Student: The target is a SnoaL-like domain-containing protein: MTDPVEVVDAYFAGVTAADPQAVADLFAADAVLQNAAGTLTGADAIRRMYENGLAPGAMKPNPKLLVVDGENVAVEIDLIANGSAVALADFFTIRNGKIERLAIYSLTPTDGRLFDKVGVDPDAA

The starting binder is a nanobody: EVQLVESGGGVVQPGGSLRLSCAASGFTFSDYSMYWYRQAAGIERELIAYIGRSGTTIYVDSVKGRFTISRDNSENTMYLQMNSLRAEDTGLYYCARSNIDSSGRVYDLNPPLHWGQGTLVTVSS

A model of the two together, with the target as the first chain:
């Protein structure tokens, strides 16, 4: 049984490694990811978003304060994304060793383009 | 006192193999995720492989399929099996411990606070 702390640790390792499949494998099949740009549902849609956003060396997360309360983990992060500094907070809900929900909040004003879909919605109907 | 001691580095021809070990002491090894980092001359250390407490593994693309991270919790030892070595694999290899303990209270995930001294791998003809 993978506890919430290990799941979060693996998440940041996967982002640093630029491995979208490893990141997506941590999400439940019906997981929800939310950020300023909107909401994605499902591990496959989330994988495609990370495929578009993760290039080798593109993301250097420096997770800082981590708080755990049961199934919920909150993490403050200083991130270098494509050379730009961004201050984030991630809120994870983790059940049965999988991320069911990730909400990403930014302290840094952005144009909403962190993990941008590269102008393409992966789930366009 | 947390101690991490790498061994197994050496000189090897391209296409060859090496197995690195990281002997851990001064903490409950099974409670922590572990990393391998590599530092080539003139650049910062880079993450190359991660292994979680439950055995989840993550690799950067440049080593995927050639390197295998593993751990033996009964021997307090982590390993890196390196196959099909290339000249660009030359560097100082460090093991590092995750800053997150099993209680889930952590302050900074990066950089790791606890490192070994490094073991040198040289790939040359």

How does it sit on the target?

Tutor: Every structure and change in binding here is a computer prediction rather than a measurement. Numbering runs sequentially along each chain, not by an antibody scheme.

The binder's CDR2 lies against a target helix. Its Tyr50 and Ile58 cover a patch of small residues, the target's Ala10, Ala13, Gly14 and Ala22. Beside this is an acidic stretch: binder Arg53 forms salt bridges with target Asp3 and Glu6, binder Ser54 hydrogen-bonds to Glu6, and binder Ser33, Tyr35 and Ser98 hydrogen-bond to target Asp9. The framework meets target Thr16, Ala17 and Asp19, while CDR3 reaches the target strand around Pro63 and Leu65.

Student: What does T56H do in CDR2?

Tutor: The modelled interface improves, and this variant becomes the running best. Threonine only grazes target Glu6, whereas histidine rests against target Met1, probably because its ring reaches farther. Elsewhere, binder Glu44 gains a salt bridge to target Lys60, and packing is gained at target Ala17 and Lys64 but lost at Val5 and Pro63.

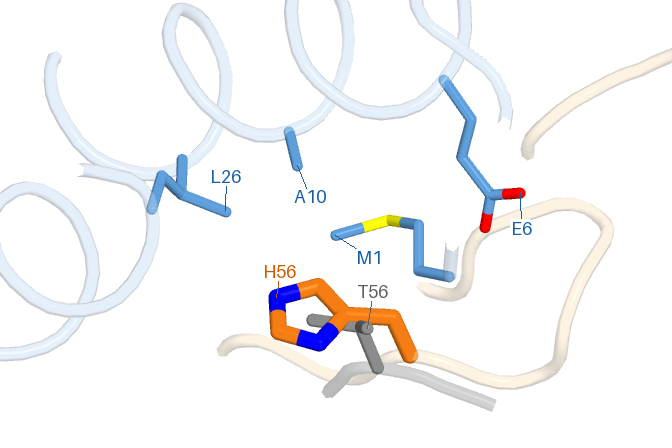
T56H is shown with the old side chain gray, the new one orange, and target Met1, Glu6, Ala10 and Leu26 blue. The close-ups each come from a single predicted structure, whose polar contacts are dashed; only those that persist from model to model count as bonds in the text.

Student: Keeping His56, what about I58Y?

Tutor: The predicted effect is strongly negative. Binder Ile58 fits against target Ala10, Ala13, Gly14 and Ala22, but with tyrosine no reliable binding arrangement emerges. The ring may be too large for such a close approach.

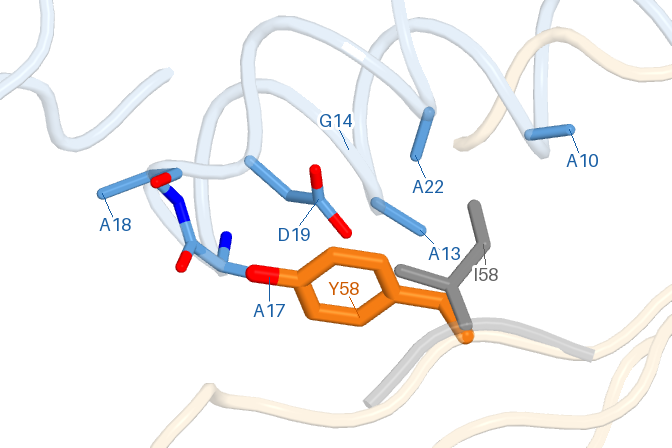
I58Y is laid onto the earlier design's pose, near target Ala10, Ala13, Gly14 and Ala22.

Student: And I58V at the same position?

Tutor: The modelled interface deteriorates. Valine, one carbon smaller, keeps target Ala13, Gly14 and Ala22 but loses Ala10, suggesting that it underfills the patch. CDR3 regains contact with target Val5 and Pro63, while the salt bridge to target Lys60 disappears.

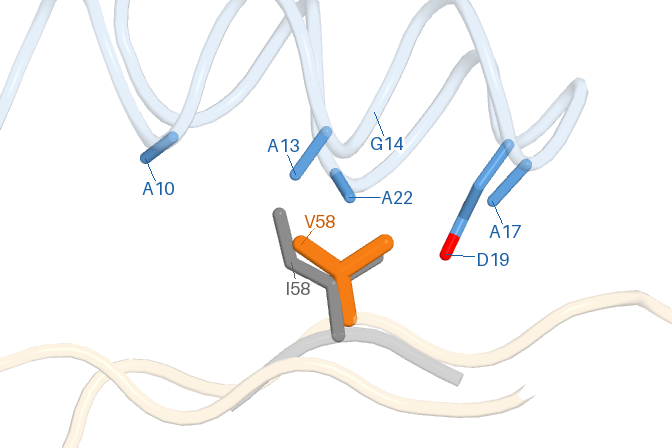
I58V is shown with target Ala10, Ala13, Gly14 and Ala22.

Student: How does S54I fare in CDR2?

Tutor: It is predicted to be strongly deleterious. Binder Ser54 touches target Met1 and hydrogen-bonds to Glu6 through both backbone and side chain. Isoleucine keeps the backbone bond but puts hydrocarbon against the glutamate, probably a poor substitute for a hydroxyl. Binder His56 gains a hydrogen bond to Glu6, but contacts with target Lys60, Ala17 and Ala22 are lost.

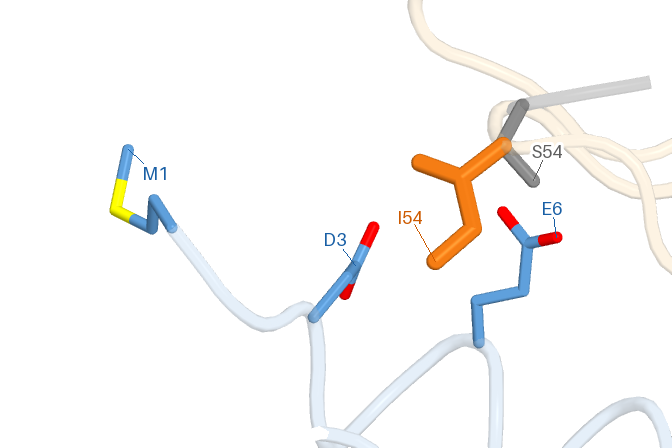
S54I appears beside target Met1, Asp3 and Glu6.

Student: What happens with S33K in CDR1?

Tutor: The predicted effect is large and negative. Serine hydrogen-bonds to target Asp9, and the lysine variant cannot be placed with confidence. Lysine could pair with aspartate in principle, but there may be room here only for a short side chain.

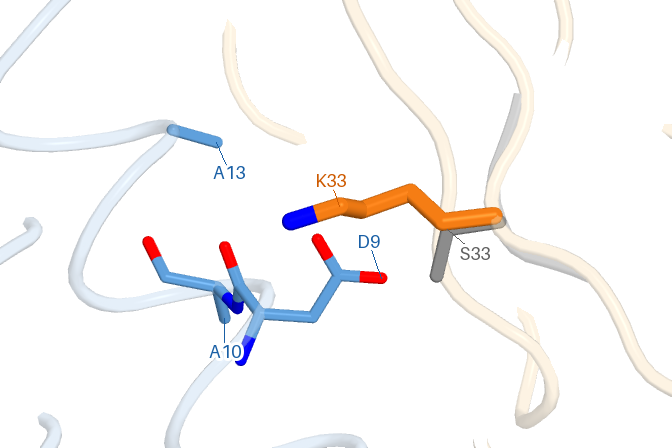
S33K is laid onto the earlier design's pose, with target Asp9, Ala10 and Ala13.

Student: Back in CDR2, what does S54R do?

Tutor: This mutation is predicted to be highly deleterious. The hydroxyl that bonds to target Glu6 is gone, and the complex becomes uncertain. Arginine complements the local charge, so its size or geometry is the likelier problem.

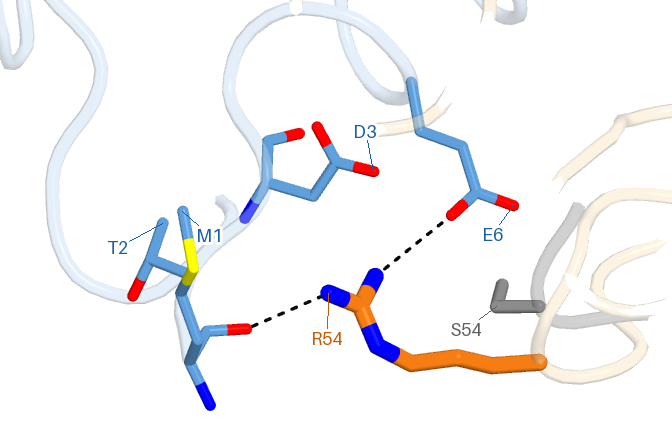
S54R is drawn with target Met1, Thr2, Asp3 and Glu6.

Student: What about Y50F?

Tutor: It is predicted to be neutral, so the running best keeps tyrosine. Either ring lies against target Asp9, Ala10 and Ala13, suggesting that the ring matters more than the hydroxyl. Elsewhere the variant gains some packing along that helix, while binder Val106 loses target Lys64 and Leu66.

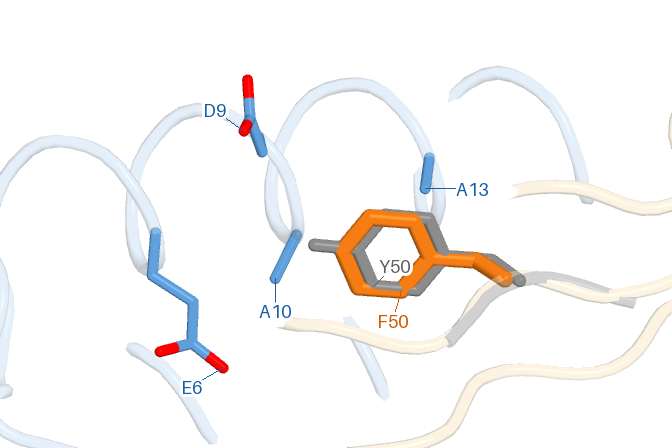
Y50F is shown against target Glu6, Asp9, Ala10 and Ala13.

Student: How does G52L turn out?

Tutor: The modelled interface deteriorates sharply. This CDR2 glycine just brushes target Glu6, and with leucine the binder has no dependable placement. A side chain here may crowd the target helix or distort the loop carrying binder Arg53 and Ser54.

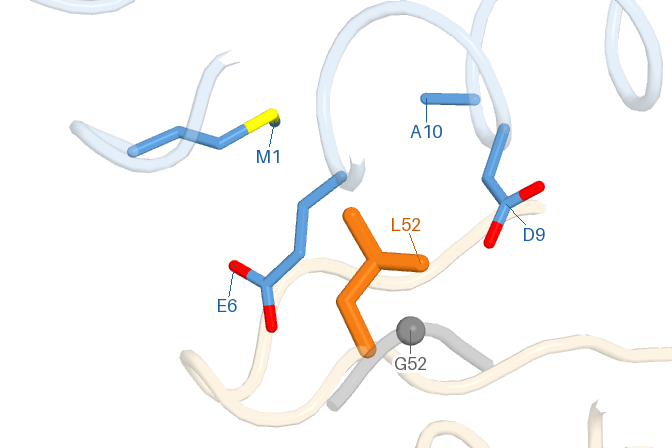
G52L appears with target Met1, Glu6, Asp9 and Ala10.

Student: What is the effect of I58T?

Tutor: The predicted effect is strongly negative. Threonine retains target Ala13 and Gly14 and adds a hydrogen bond to Asp19, but loses Ala10 and Ala22. Other contacts shift too, with binder His56 reaching target Ala10 and Leu26 and the Lys60 salt bridge vanishing. A new polar contact apparently cannot replace isoleucine's nonpolar fit.

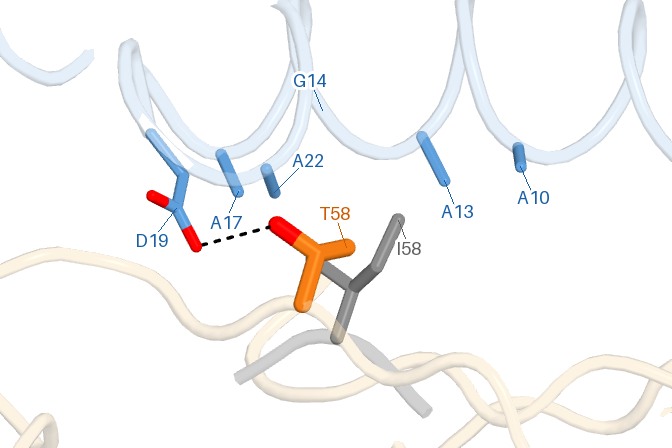
I58T is drawn with target Ala10, Ala13, Gly14, Asp19 and Ala22.

Student: In CDR3, what does G104I do?

Tutor: It is predicted to be very deleterious. Glycine lightly touches target Val5, Leu66 and Val68, while the isoleucine variant yields no trustworthy complex. Those neighbours are hydrophobic, but the gap may be too narrow, or the loop may need glycine's backbone freedom.

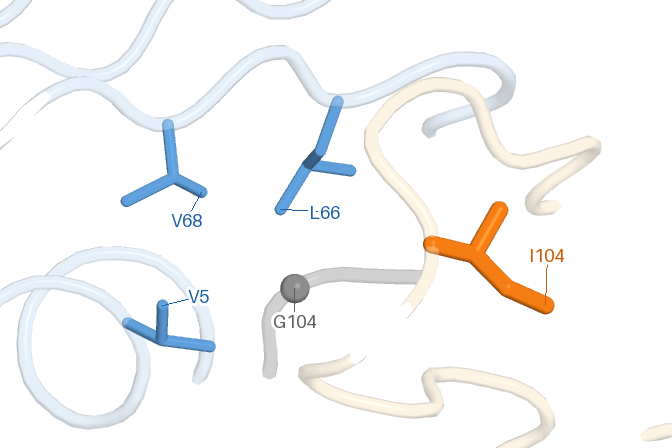
G104I is laid onto the earlier design's pose, beside target Val5, Leu66 and Val68.

Student: And S54V?

Tutor: The modelled interface deteriorates greatly. Valine cannot make serine's side-chain hydrogen bond to target Glu6, and the binder's position becomes uncertain. Isoleucine, arginine and valine are all larger than serine and all lack its hydroxyl, so either feature could be responsible.

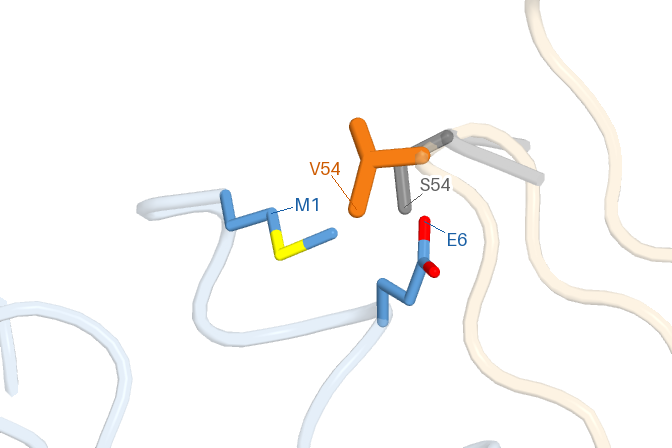
S54V is shown with target Met1 and Glu6.

Student: What comes of N110G in CDR3?

Tutor: The modelled interface is about as good as before, and the mutation is not carried forward. In the running best, binder Asn110 only skims target Asn62, and glycine makes no consistent contact. The side chain seems dispensable, although binder Ser98 loses its bond to target Asp9 and binder Leu109 leaves target Lys64.

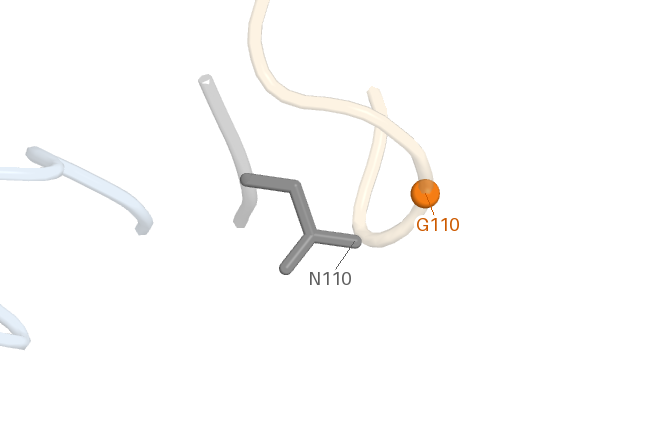
N110G is shown with the old binder laid onto the new pose and no target residue close enough to draw.

Student: How about G52H?

Tutor: Its predicted effect is strongly negative. Glycine's slight contact with target Glu6 gives way to a complex that cannot be modelled reliably. Histidine and leucine differ chemically yet fare alike, which points to limited space or backbone shape.

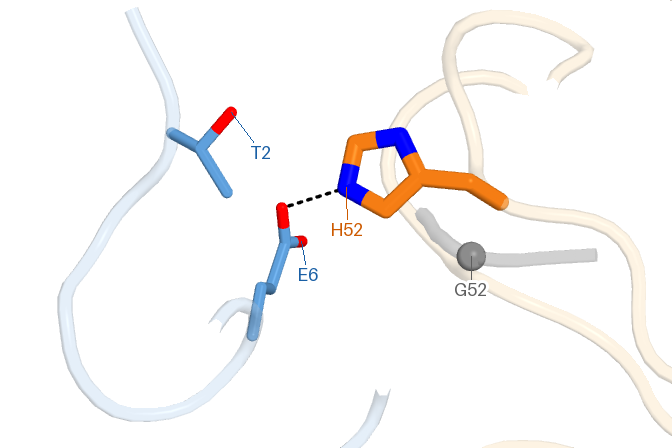
G52H appears beside target Thr2 and Glu6.

Student: What does S103R do in CDR3?

Tutor: It is predicted to be strongly beneficial, and the running best now carries His56 and Arg103. The contacts do not explain the gain: serine and arginine both merely graze target Val5 and Val68, and binder Val106 loses target Leu66. Added positive charge might suit this acidic target, but no new salt bridge appears.

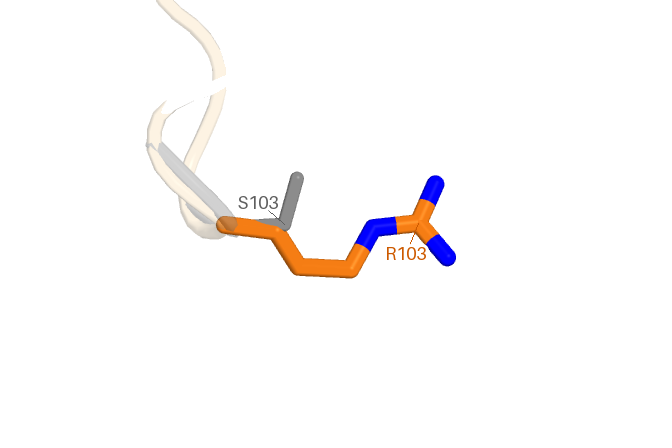
S103R is shown with no target residue close enough to draw.

Student: With Arg103 in place, what about the reversion H56T?

Tutor: The modelled interface deteriorates, so histidine stays. Its packing against target Met1 is replaced by threonine's faint contact with Glu6. Nothing else shifts, which supports the idea that reaching Met1 is useful in itself.

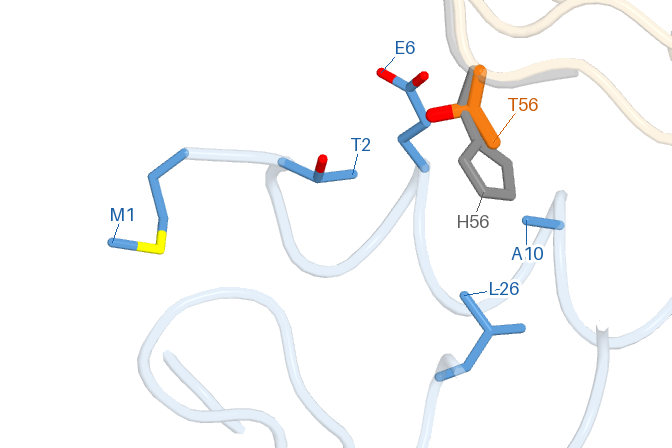
H56T is drawn with target Met1, Thr2, Glu6, Ala10 and Leu26.

Student: How does D101T fare in CDR3?

Tutor: The predicted effect is large and negative. Both side chains scarcely reach target Val5, and binder Val106 loses its contact with target Lys64. That hardly explains so large an effect, though aspartate may help hold the loop in shape.

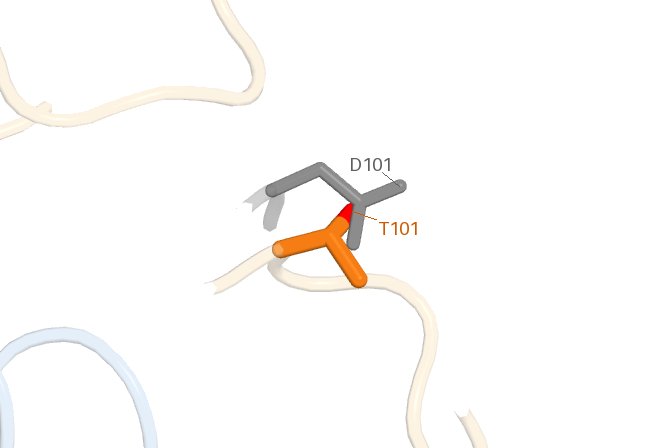
D101T is shown with no target residue near enough to include.

Student: And I58Y on this running best?

Tutor: It is again predicted to be strongly deleterious. Isoleucine still covers the target's alanine and glycine patch, and tyrosine again leaves the binder without a credible placement. Arg103 does not appear to offset the extra bulk.

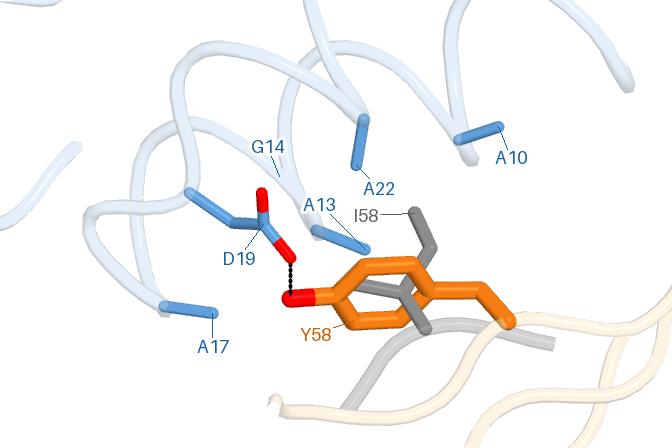
I58Y appears with target Ala10, Ala13, Gly14 and Ala22.

Student: Which design is best overall?

Tutor: The variant carrying T56H and S103R, whose interface is confidently modelled and greatly improved over the start: EVQLVESGGGVVQPGGSLRLSCAASGFTFSDYSMYWYRQAAGIERELIAYIGRSGHTIYVDSVKGRFTISRDNSENTMYLQMNSLRAEDTGLYYCARSNIDSRGRVYDLNPPLHWGQGTLVTVSS

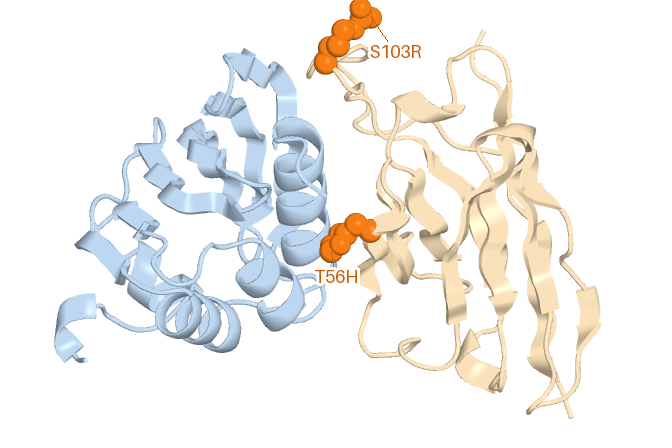
The whole final complex is shown with the target pale blue, the binder pale orange, and the T56H and S103R side chains as orange spheres.

Student: So what does this target want from a binder?

Tutor: The predictions favor a close nonpolar fit over the target's small helical residues: an aromatic ring at binder position 50 and isoleucine at 58, where smaller, more polar and bulkier replacements all fare worse. At the acidic stretch they favor short hydrogen-bond donors, binder Ser33 for target Asp9 and binder Ser54 for target Glu6. Next to these, binder His56 reaches target Met1.

The final model also has salt bridges from binder Arg53, Glu44 and Lys64 to target Asp3, Lys60 and Asp19 respectively, and binder Ile100, Val106 and Leu109 lie along the target strand from Pro63 to Leu66, though no variant tests those binder positions. In CDR3, Arg103 and Asp101 are favored for reasons their contacts leave open.

The predictions argue against putting bulky side chains in place of binder Gly52 or Gly104, and against trading Ser33 or Ser54 for something larger, even when its charge complements the target.